# Editing a minibinder against a Gemmata protein

Target, a carboxypeptidase regulatory-like domain-containing protein from Gemmata (possibly a single domain of it): MSNRNRMWTRALFAAAVLTSAFLAGCGGTPKAEVTGTVTLDGVPVENGIIQFYPAGGAGQSVGGGIEKGKYKVEASVGEMTVTINASKVVGKHKMFDTKESPEVDTLQELVPDEYNKTSTLKVTFKEGVNENVNFELKSTKKKK

Starting binder, 64 residues: SVTKNMMLQMVYDNVKDYKDKMGKSSEEAIRYLEQNLKELRSMGGAPSDEEIEEFERLFKKELQ

Here is the predicted structure of the unmutated complex.
């Protein structure tokens, strides 16, 4: 059974509560163009999700896919809390309880909770280009 | 892609928890699904509209 009940519930829930301020889209809201890389134990994250939440709770959260260790997003300016998830394929399962459900990949989370569920990662974006916004993650020490 | 699969599975788990763990009705879960998919469409590298619509169709059948 895949363990699908992780950080995502809280992250999407927070994003879903956002009350749209219709003023944000009229050229008065500065934008940040963000690019960067994500590694886990020095290895580029092949498949992941990165999300940015405004620290003050004002503004819309944003996110994007991480592929081959790279990501690109357009975000608001200011301080952000960052969450990162990374997975590998470990099998297949049916996503829905219906006969017509497709089989989808079963995913194993590779990144410790301290980078998503209980993240304290911060970054601050300026207006315009924010390059080399990189995250070098460490896996949970399980050698114990 | 695996990343798009991750995004869809996040929505699935989020809505299932909302319904099953928080005890919400099917109608409440469907509205929550629709809101989650709106947010998903704004993510970089999101699944296509066609992929999201098929996911939504199947999930609504399960939720009912």
């Amino acid at each position: 059974m895949s363990n699908r009940n992780r950080m995502w519930t809280r992250a999407l829930f927070a994003a879903a509560v956002l009350t749209s301020a219709f003023l944000a889209g009229c050229g008065g809201t500065p934008k940040a163009e963000v690019t960067g890389t994500v590694t886990l134990d020095g290895v580029p994250v092949e498949n992941g999700i990165i999300q940015f939440y405004p620290a003050g709770g004002a503004g819309q959260s944003v996110g994007g896919g991480i592929e081959k260790g790279k990501y690109k997003v357009e975000a608001s300016v200011g301080e952000m809390t960052v969450t990162i998830n990374a997975s590998k394929v470990v099998g297949k399962h049916k996503m829905f309880d219906t006969k017509e459900s497709p089989e989808v990949d079963t995913l194993q989370e590779l990144v410790p909770d301290e980078y998503n569920k209980t993240s304290t990662l911060k970054v601050t974006f300026k207006e315009g280009v924010n390059e080399n916004v990189n995250f070098e993650l460490k896996s949970t020490k399980k050698k114990k | 892609s695996v990343t798009k699969n991750m995004m869809l599975q996040m929505v699935y788990d989020n809505v299932k928890d909302y319904k099953d763990k928080m005890g919400k009705s099917s109608e409440e879960a469907i509205r929550y699904l629709e809101q989650n998919l709106k947010e998903l469409r704004s993510m970089g590298g999101a699944p296509s509209d066609e992929e999201i619509e098929e996911f939504e169709r199947l999930f609504k059948k399960e939720l009912q």

The site combined target strands, including N47–I49, G63–E67 and N85–S87, with a loop carrying M95, F96, D97 and E100. The binder's first helix lay against the strands and reached that loop, its own loop met target G63 and G65, and its third helix covered target F96.

All structures and outcomes here came from prediction, not from experiment. Each mutant was made from, and compared with, the best design up to that point, called the template. Edits always refer to binder residues.

## Mutant 1

With K21->Q and G44->N, the modelled interface improved. Position 21, in helix 1, made no lasting contact either way. In the binder's loop, N44 kept glycine's main-chain hydrogen bonds to target G63 and G65 and added one to the backbone of target K72. Reaching K72 was the likelier benefit, although the edits were not separated. Both entered the template.

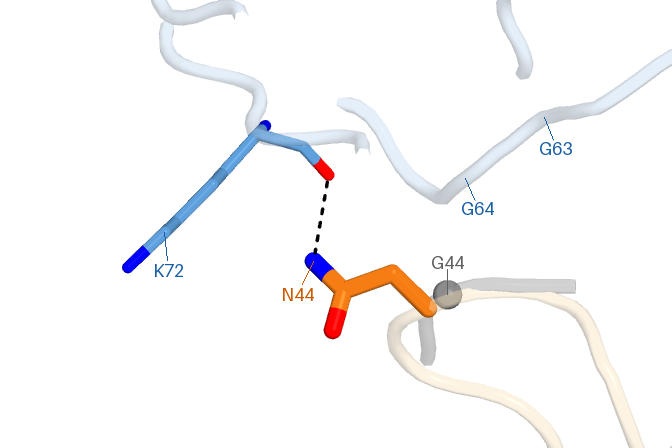
G44->N near target G63, G64 and K72, with the old side chain gray, the new one orange and target residues blue. Throughout, dashed lines are the polar contacts of just the one model drawn; the text goes by what most predictions agree on, which may be fewer bonds.

## Mutant 2

D17->N with N44->D was predicted to be harmless, and the template stayed. Position 17, in helix 1, remained off the interface. D44 preserved the main-chain pairing and rested against target K72 without the hydrogen bond, suggesting that this particular bond was dispensable.

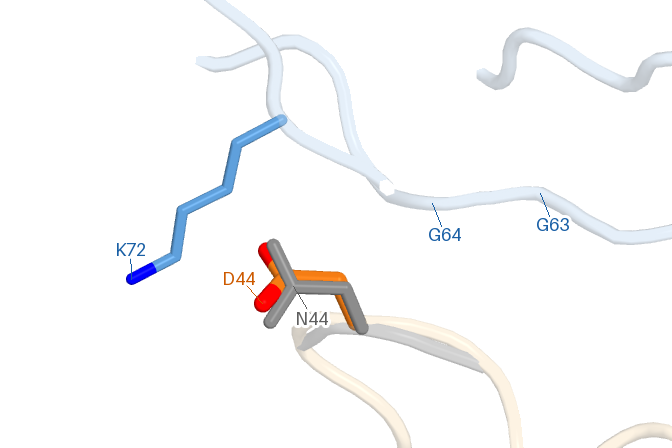
N44->D beside target G63, G64 and K72.

## Mutant 3

Y12->A and F59->H ranked level with the template and were not kept. Alanine in helix 1 gave up tyrosine's contact with target M95 and F96, while H59 in helix 3 touched both, where phenylalanine had touched only F96. The histidine may have compensated. Binder Q9 also lost its hold on target M95 and the D105 backbone, at no evident cost.

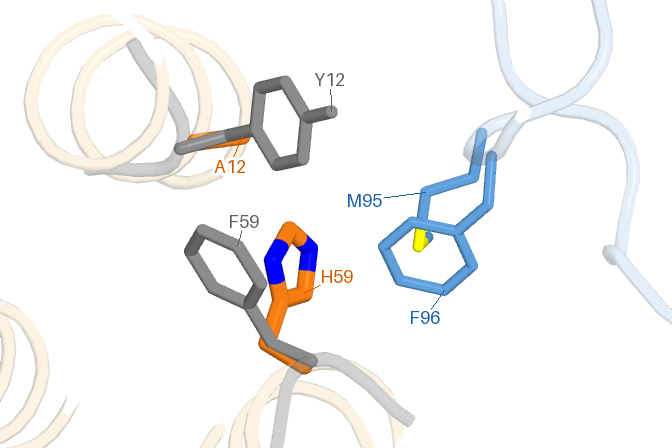
F59->H and Y12->A with target M95 and F96.

## Mutant 4

The combination of T3->M, E39->I and E62->M came out far behind in the prediction and was discarded. In helix 1, M3 lost threonine's hydrogen bonds to target N47 and the I66 backbone, and lay against G65. Position 39, in helix 2, was peripheral before and after. In helix 3, M62 still met target F96 but lost the hydrogen bond to the D97 backbone, which its nonpolar side chain could not replace. The lost polar contacts were plausible causes, but no single edit could be blamed.

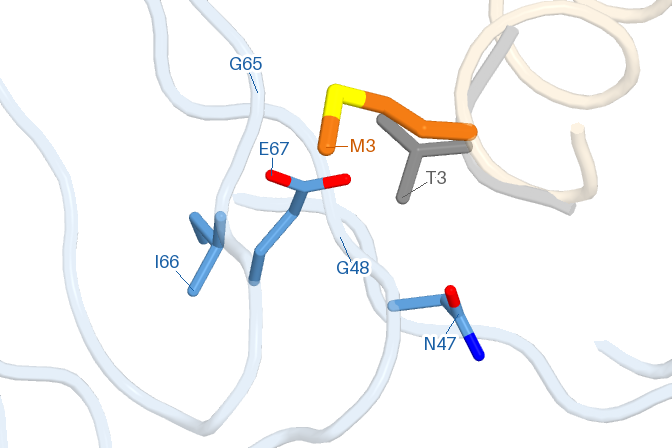
T3->M among target N47, G65, I66 and E67.

## Mutant 5

Y12->R with L58->P ranked worse, leaving the template unchanged. Arginine only grazed target M95 and F96, a nonpolar patch poorly suited to a charge. P58 retained target F96 but lost E100, and the salt bridge from binder K61 to E100 disappeared. Proline lacks the backbone NH that helices use, so it may have distorted helix 3.

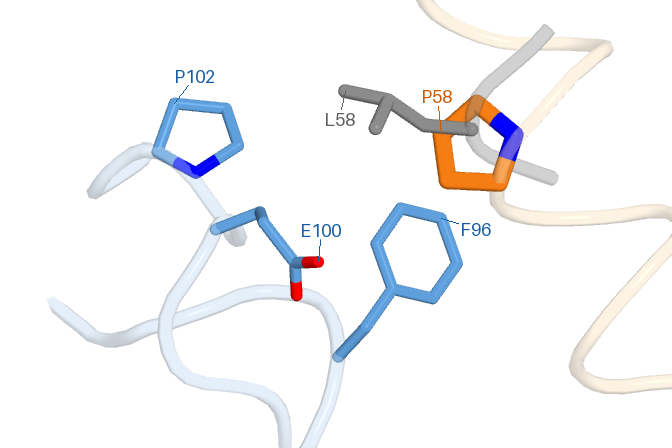
L58->P with target F96, E100 and P102.

## Mutant 6

D17->Q and Y18->W made no appreciable difference to the prediction and were dropped. Neither helix 1 position engaged the target consistently, before or after, so the larger ring apparently had nothing to cover. Binder N44 gained a contact with target K72 without changing the ranking.

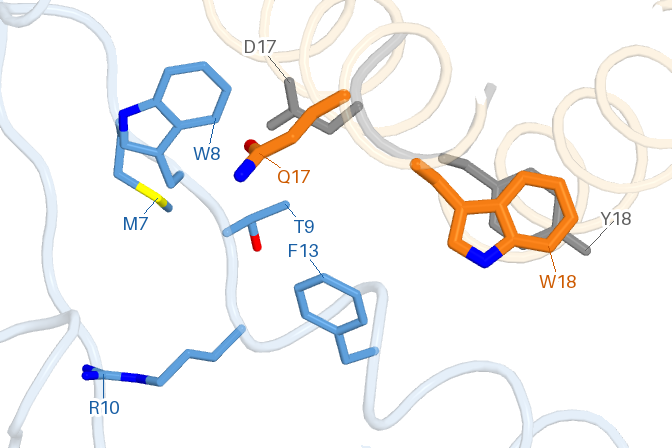
D17->Q and Y18->W with target W8, R10 and F13.

## Mutant 7

The mutant carrying N14->K and S25->D tied with the template, which was retained. In helix 1, N14 had touched target T9 and hydrogen-bonded to the R10 backbone; lysine did neither. Loop position 25 stayed clear of the target. These contacts with the target's N-terminal stretch therefore seemed to contribute little.

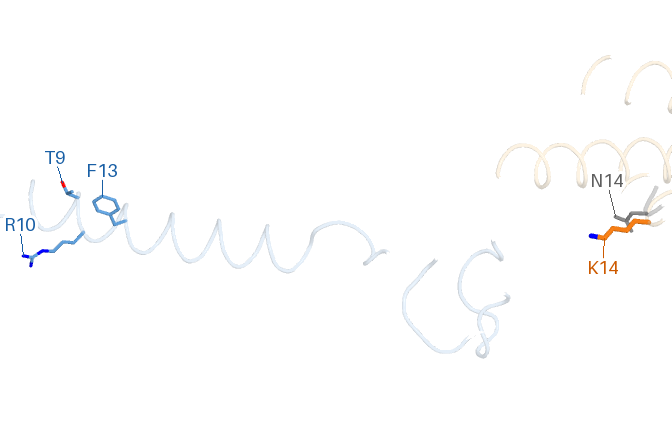
N14->K near target T9, R10 and F13.

## Mutant 8

Q9->H together with Q35->I left the modelled interface about as good as before, and neither was adopted. Histidine, also a hydrogen-bond donor, reproduced glutamine's contacts from helix 1 with target M95, L107 and the D105 backbone. In helix 2, I35 lost a contact with target V17, again outside the main site.

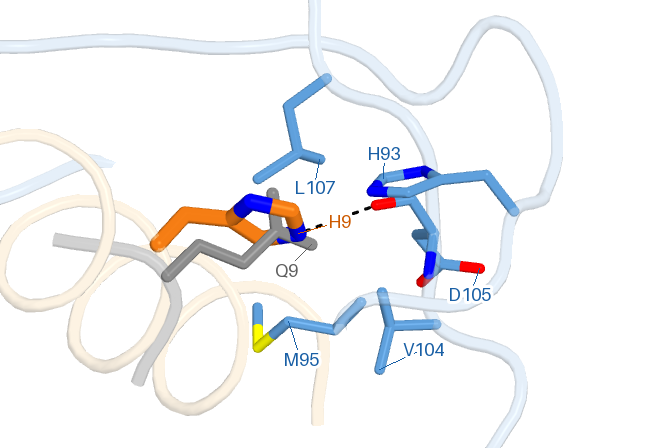
Q9->H among target M95, D105 and L107.

## Mutant 9

N5->Q with Y12->F was superior by the score and became the template. In helix 1, Q5 leaned on target V104, whereas asparagine had hydrogen-bonded to the D105 backbone. F12 met target M95 and F96 as tyrosine had, and binder Q9 lost its M95 and D105 contacts. The longer side chain at 5 or the less polar ring at 12 may have suited these hydrophobic neighbours, but the contacts did not settle which mattered.

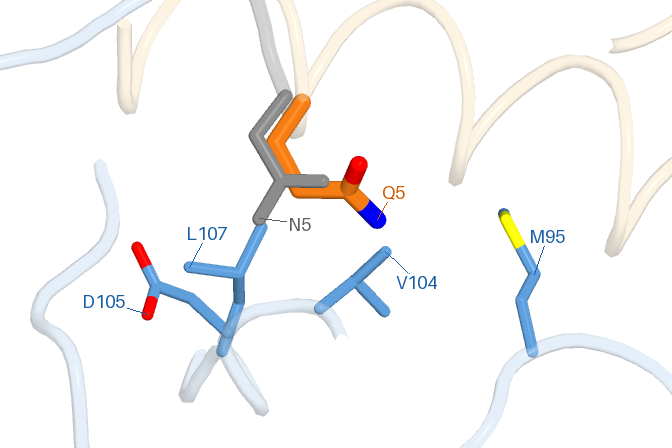
N5->Q with target M95, V104, D105 and L107.

## Mutant 10

T3->V and F59->M were together predicted to be harmless, and the template stood. Valine, shaped like threonine but lacking its hydroxyl, stayed against target N47 and E67 without the hydrogen bonds to N47 and the I66 backbone. M59 kept the contact with target F96. Apparently neither the hydroxyl nor the ring was required, which shifted suspicion in mutant 4 toward methionine's bulk at 3 or the other edits.

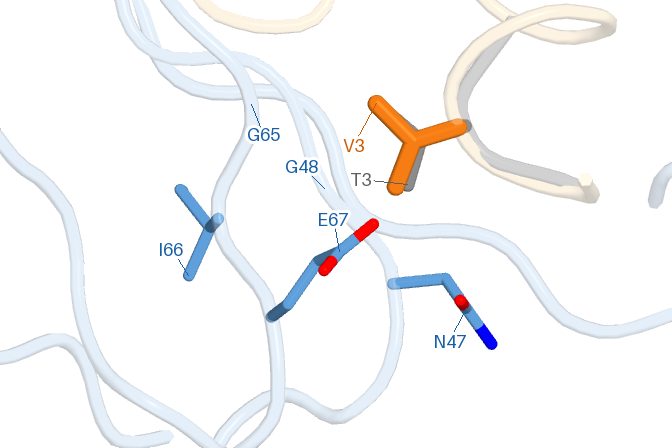
T3->V beside target N47, I66 and E67.

## Mutant 11

Paired with D13->K, T3->V again came out even, and the pair was set aside. V3 made the same exchange of hydrogen bonds for simple contact, and position 13 in helix 1 engaged nothing with either charge. Binder Q9 regained target M95, L107 and the D105 backbone without benefit, another sign that those contacts were secondary.

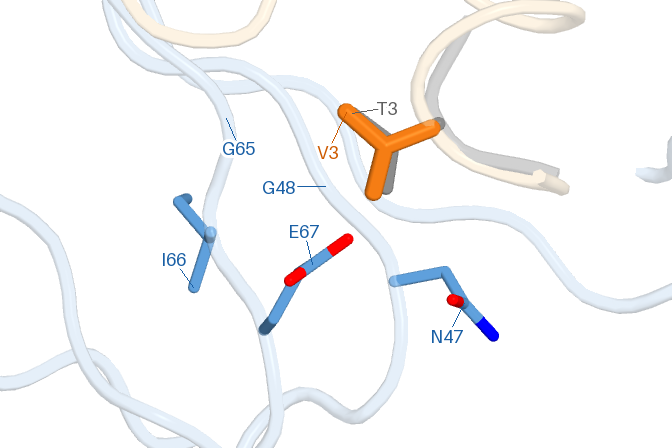
T3->V with target N47, G65 and E67.

## Mutant 12

With Q9->N, F12->M and L58->V, the modelled interface deteriorated sharply, so the template was retained. Position 9 remained marginal, and M12 still met target M95 and F96. V58 kept target F96 but lost E100, and binder E62 lost its hydrogen bond to the target D97 backbone. Valine is shorter than leucine and less favorable in helices, so it may have unseated helix 3, though the other edits could have contributed.

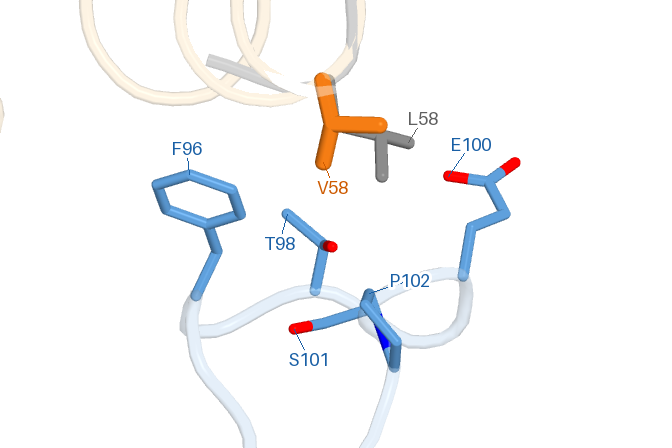
L58->V with target F96, T98, E100 and P102.

## Mutant 13

T3->V, Q21->K and E39->Q came out ahead in the prediction, and all were carried forward. V3 sat as in mutants 10 and 11, and the restored K21 had no steady partner. In helix 2, E39 had rested on target F13; Q39 instead hydrogen-bonded to target Q60 and S61, including the S61 backbone. An amide can donate hydrogen bonds, unlike a carboxylate. Since V3 had appeared in two neutral mutants, Q39 was the most plausible source of the gain.

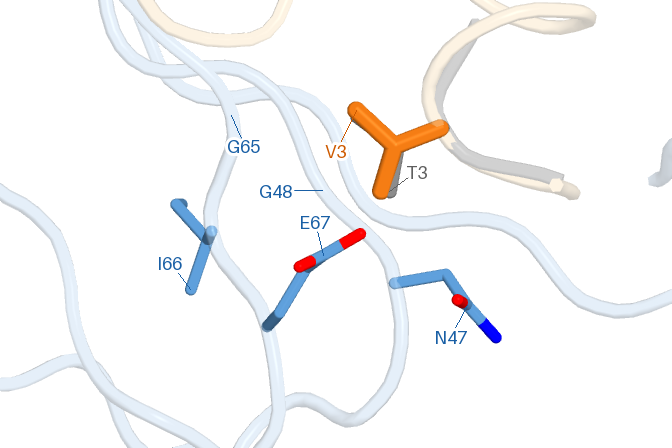
T3->V against target N47, G48 and E67.

## Mutant 14

The mutant with Q5->R, F55->Y and E62->T ranked far worse and was rejected. R5 only brushed target V104. In helix 3, Y55 kept target M95 but traded F96 for P102, while the short T62 lost the bond to the target D97 backbone. Binder R57 also lost its salt bridge to target E100, and binder M6 lost target N85 and A86. The damage was too widespread to assign, but both replacements of E62 had now accompanied large declines.

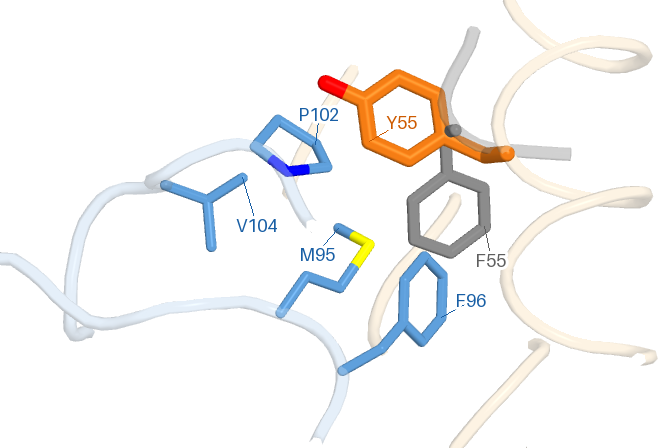
F55->Y among target M95, F96, P102 and V104.

## Mutant 15

M6->I, F59->Q and K61->G proved inferior by the score and were not kept. From helix 1, M6 had stretched across the target's strands; branched isoleucine retained neighbours such as I49 and L107 but no longer reached N85 and A86. Q59 still touched target F96. G61 removed a salt bridge to target E100 and may have loosened helix 3. Any of these changes could have contributed.

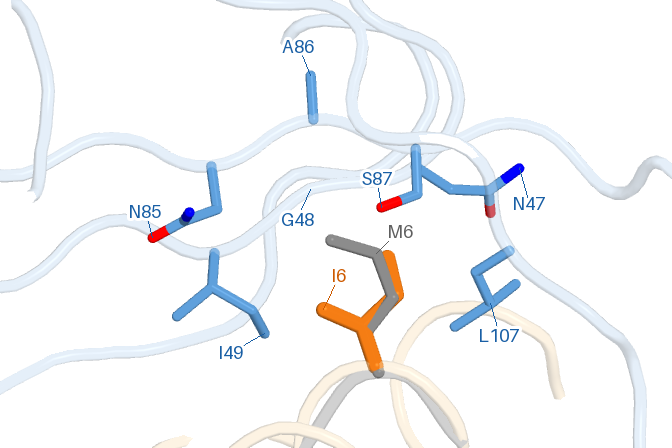
M6->I with target N47, I49, N85, A86, S87 and L107.

## Mutant 16

L8->I, F55->W and R57->E were jointly predicted to be harmful, and the template stayed. Position 8, in helix 1, lost only a faint contact with target M95. W55, like Y55 earlier, left target F96 for P102, and also reached V104. E57 gave up the salt bridge to target E100, whose charge it now shared. Binder L58 lost E100 too, and binder E62 its bond to the target D97 backbone, suggesting a poorer fit along helix 3.

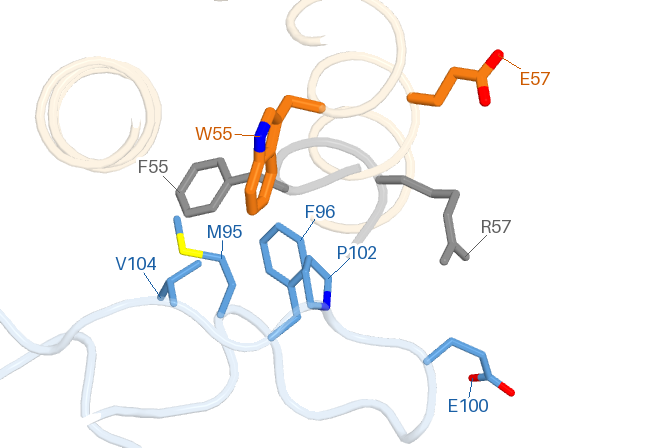
F55->W and R57->E with target M95, F96, E100 and P102.

## The final design

Mutant 13 was best overall, ranking far better than the start, with a confidently predicted interface. Its net edits were T3->V, N5->Q, Y12->F, E39->Q and G44->N.

Final sequence: SVVKQMMLQMVFDNVKDYKDKMGKSSEEAIRYLEQNLKQLRSMNGAPSDEEIEEFERLFKKELQ

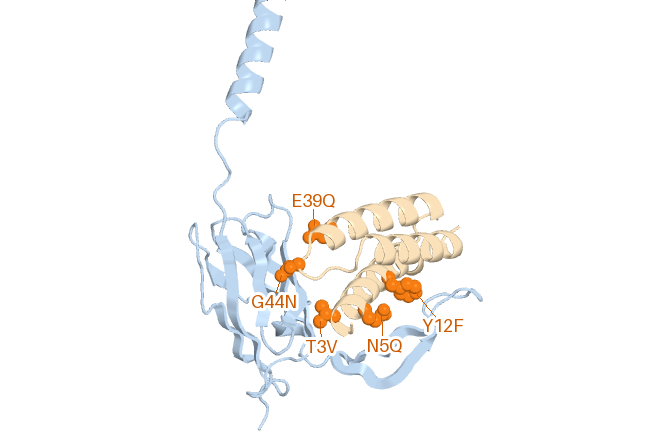
The final complex, with the target pale blue, the binder pale orange and side chains that differ from the start as orange spheres.

## What the target wanted

Because edits came in groups, these preferences are inferences. On the strands, the predictions favored a long, flexible hydrophobic residue at binder position 6, with methionine spanning target I49, N85, A86 and L107. Binder V2, M7, M10 and M43 added nonpolar contact but were never varied. Position 3 accepted the compact threonine or valine. Loop position 44 did well with asparagine or aspartate, pairing its backbone with target G63 and G65 while reaching K72. The predictions also favored glutamine at 39, facing target Q60 and S61, and the pairing of binder Q5 and F12.

Around target M95 and F96, they favored binder F55 and L58, with E62 bonding to the target D97 backbone and the positive R57 and K61 facing target E100. Position 59 tolerated histidine or methionine, and positions 13, 17, 18, 21 and 25 seemed to matter little.

The changes to avoid, all seen in poorer mutants, clustered in helix 3: larger rings at 55, proline or valine at 58, loss of positive charge at 57 or 61, and replacement of E62. In helix 1, methionine at 3, isoleucine at 6 and arginine at 5 or 12 also appeared only in designs that the predictions disfavored.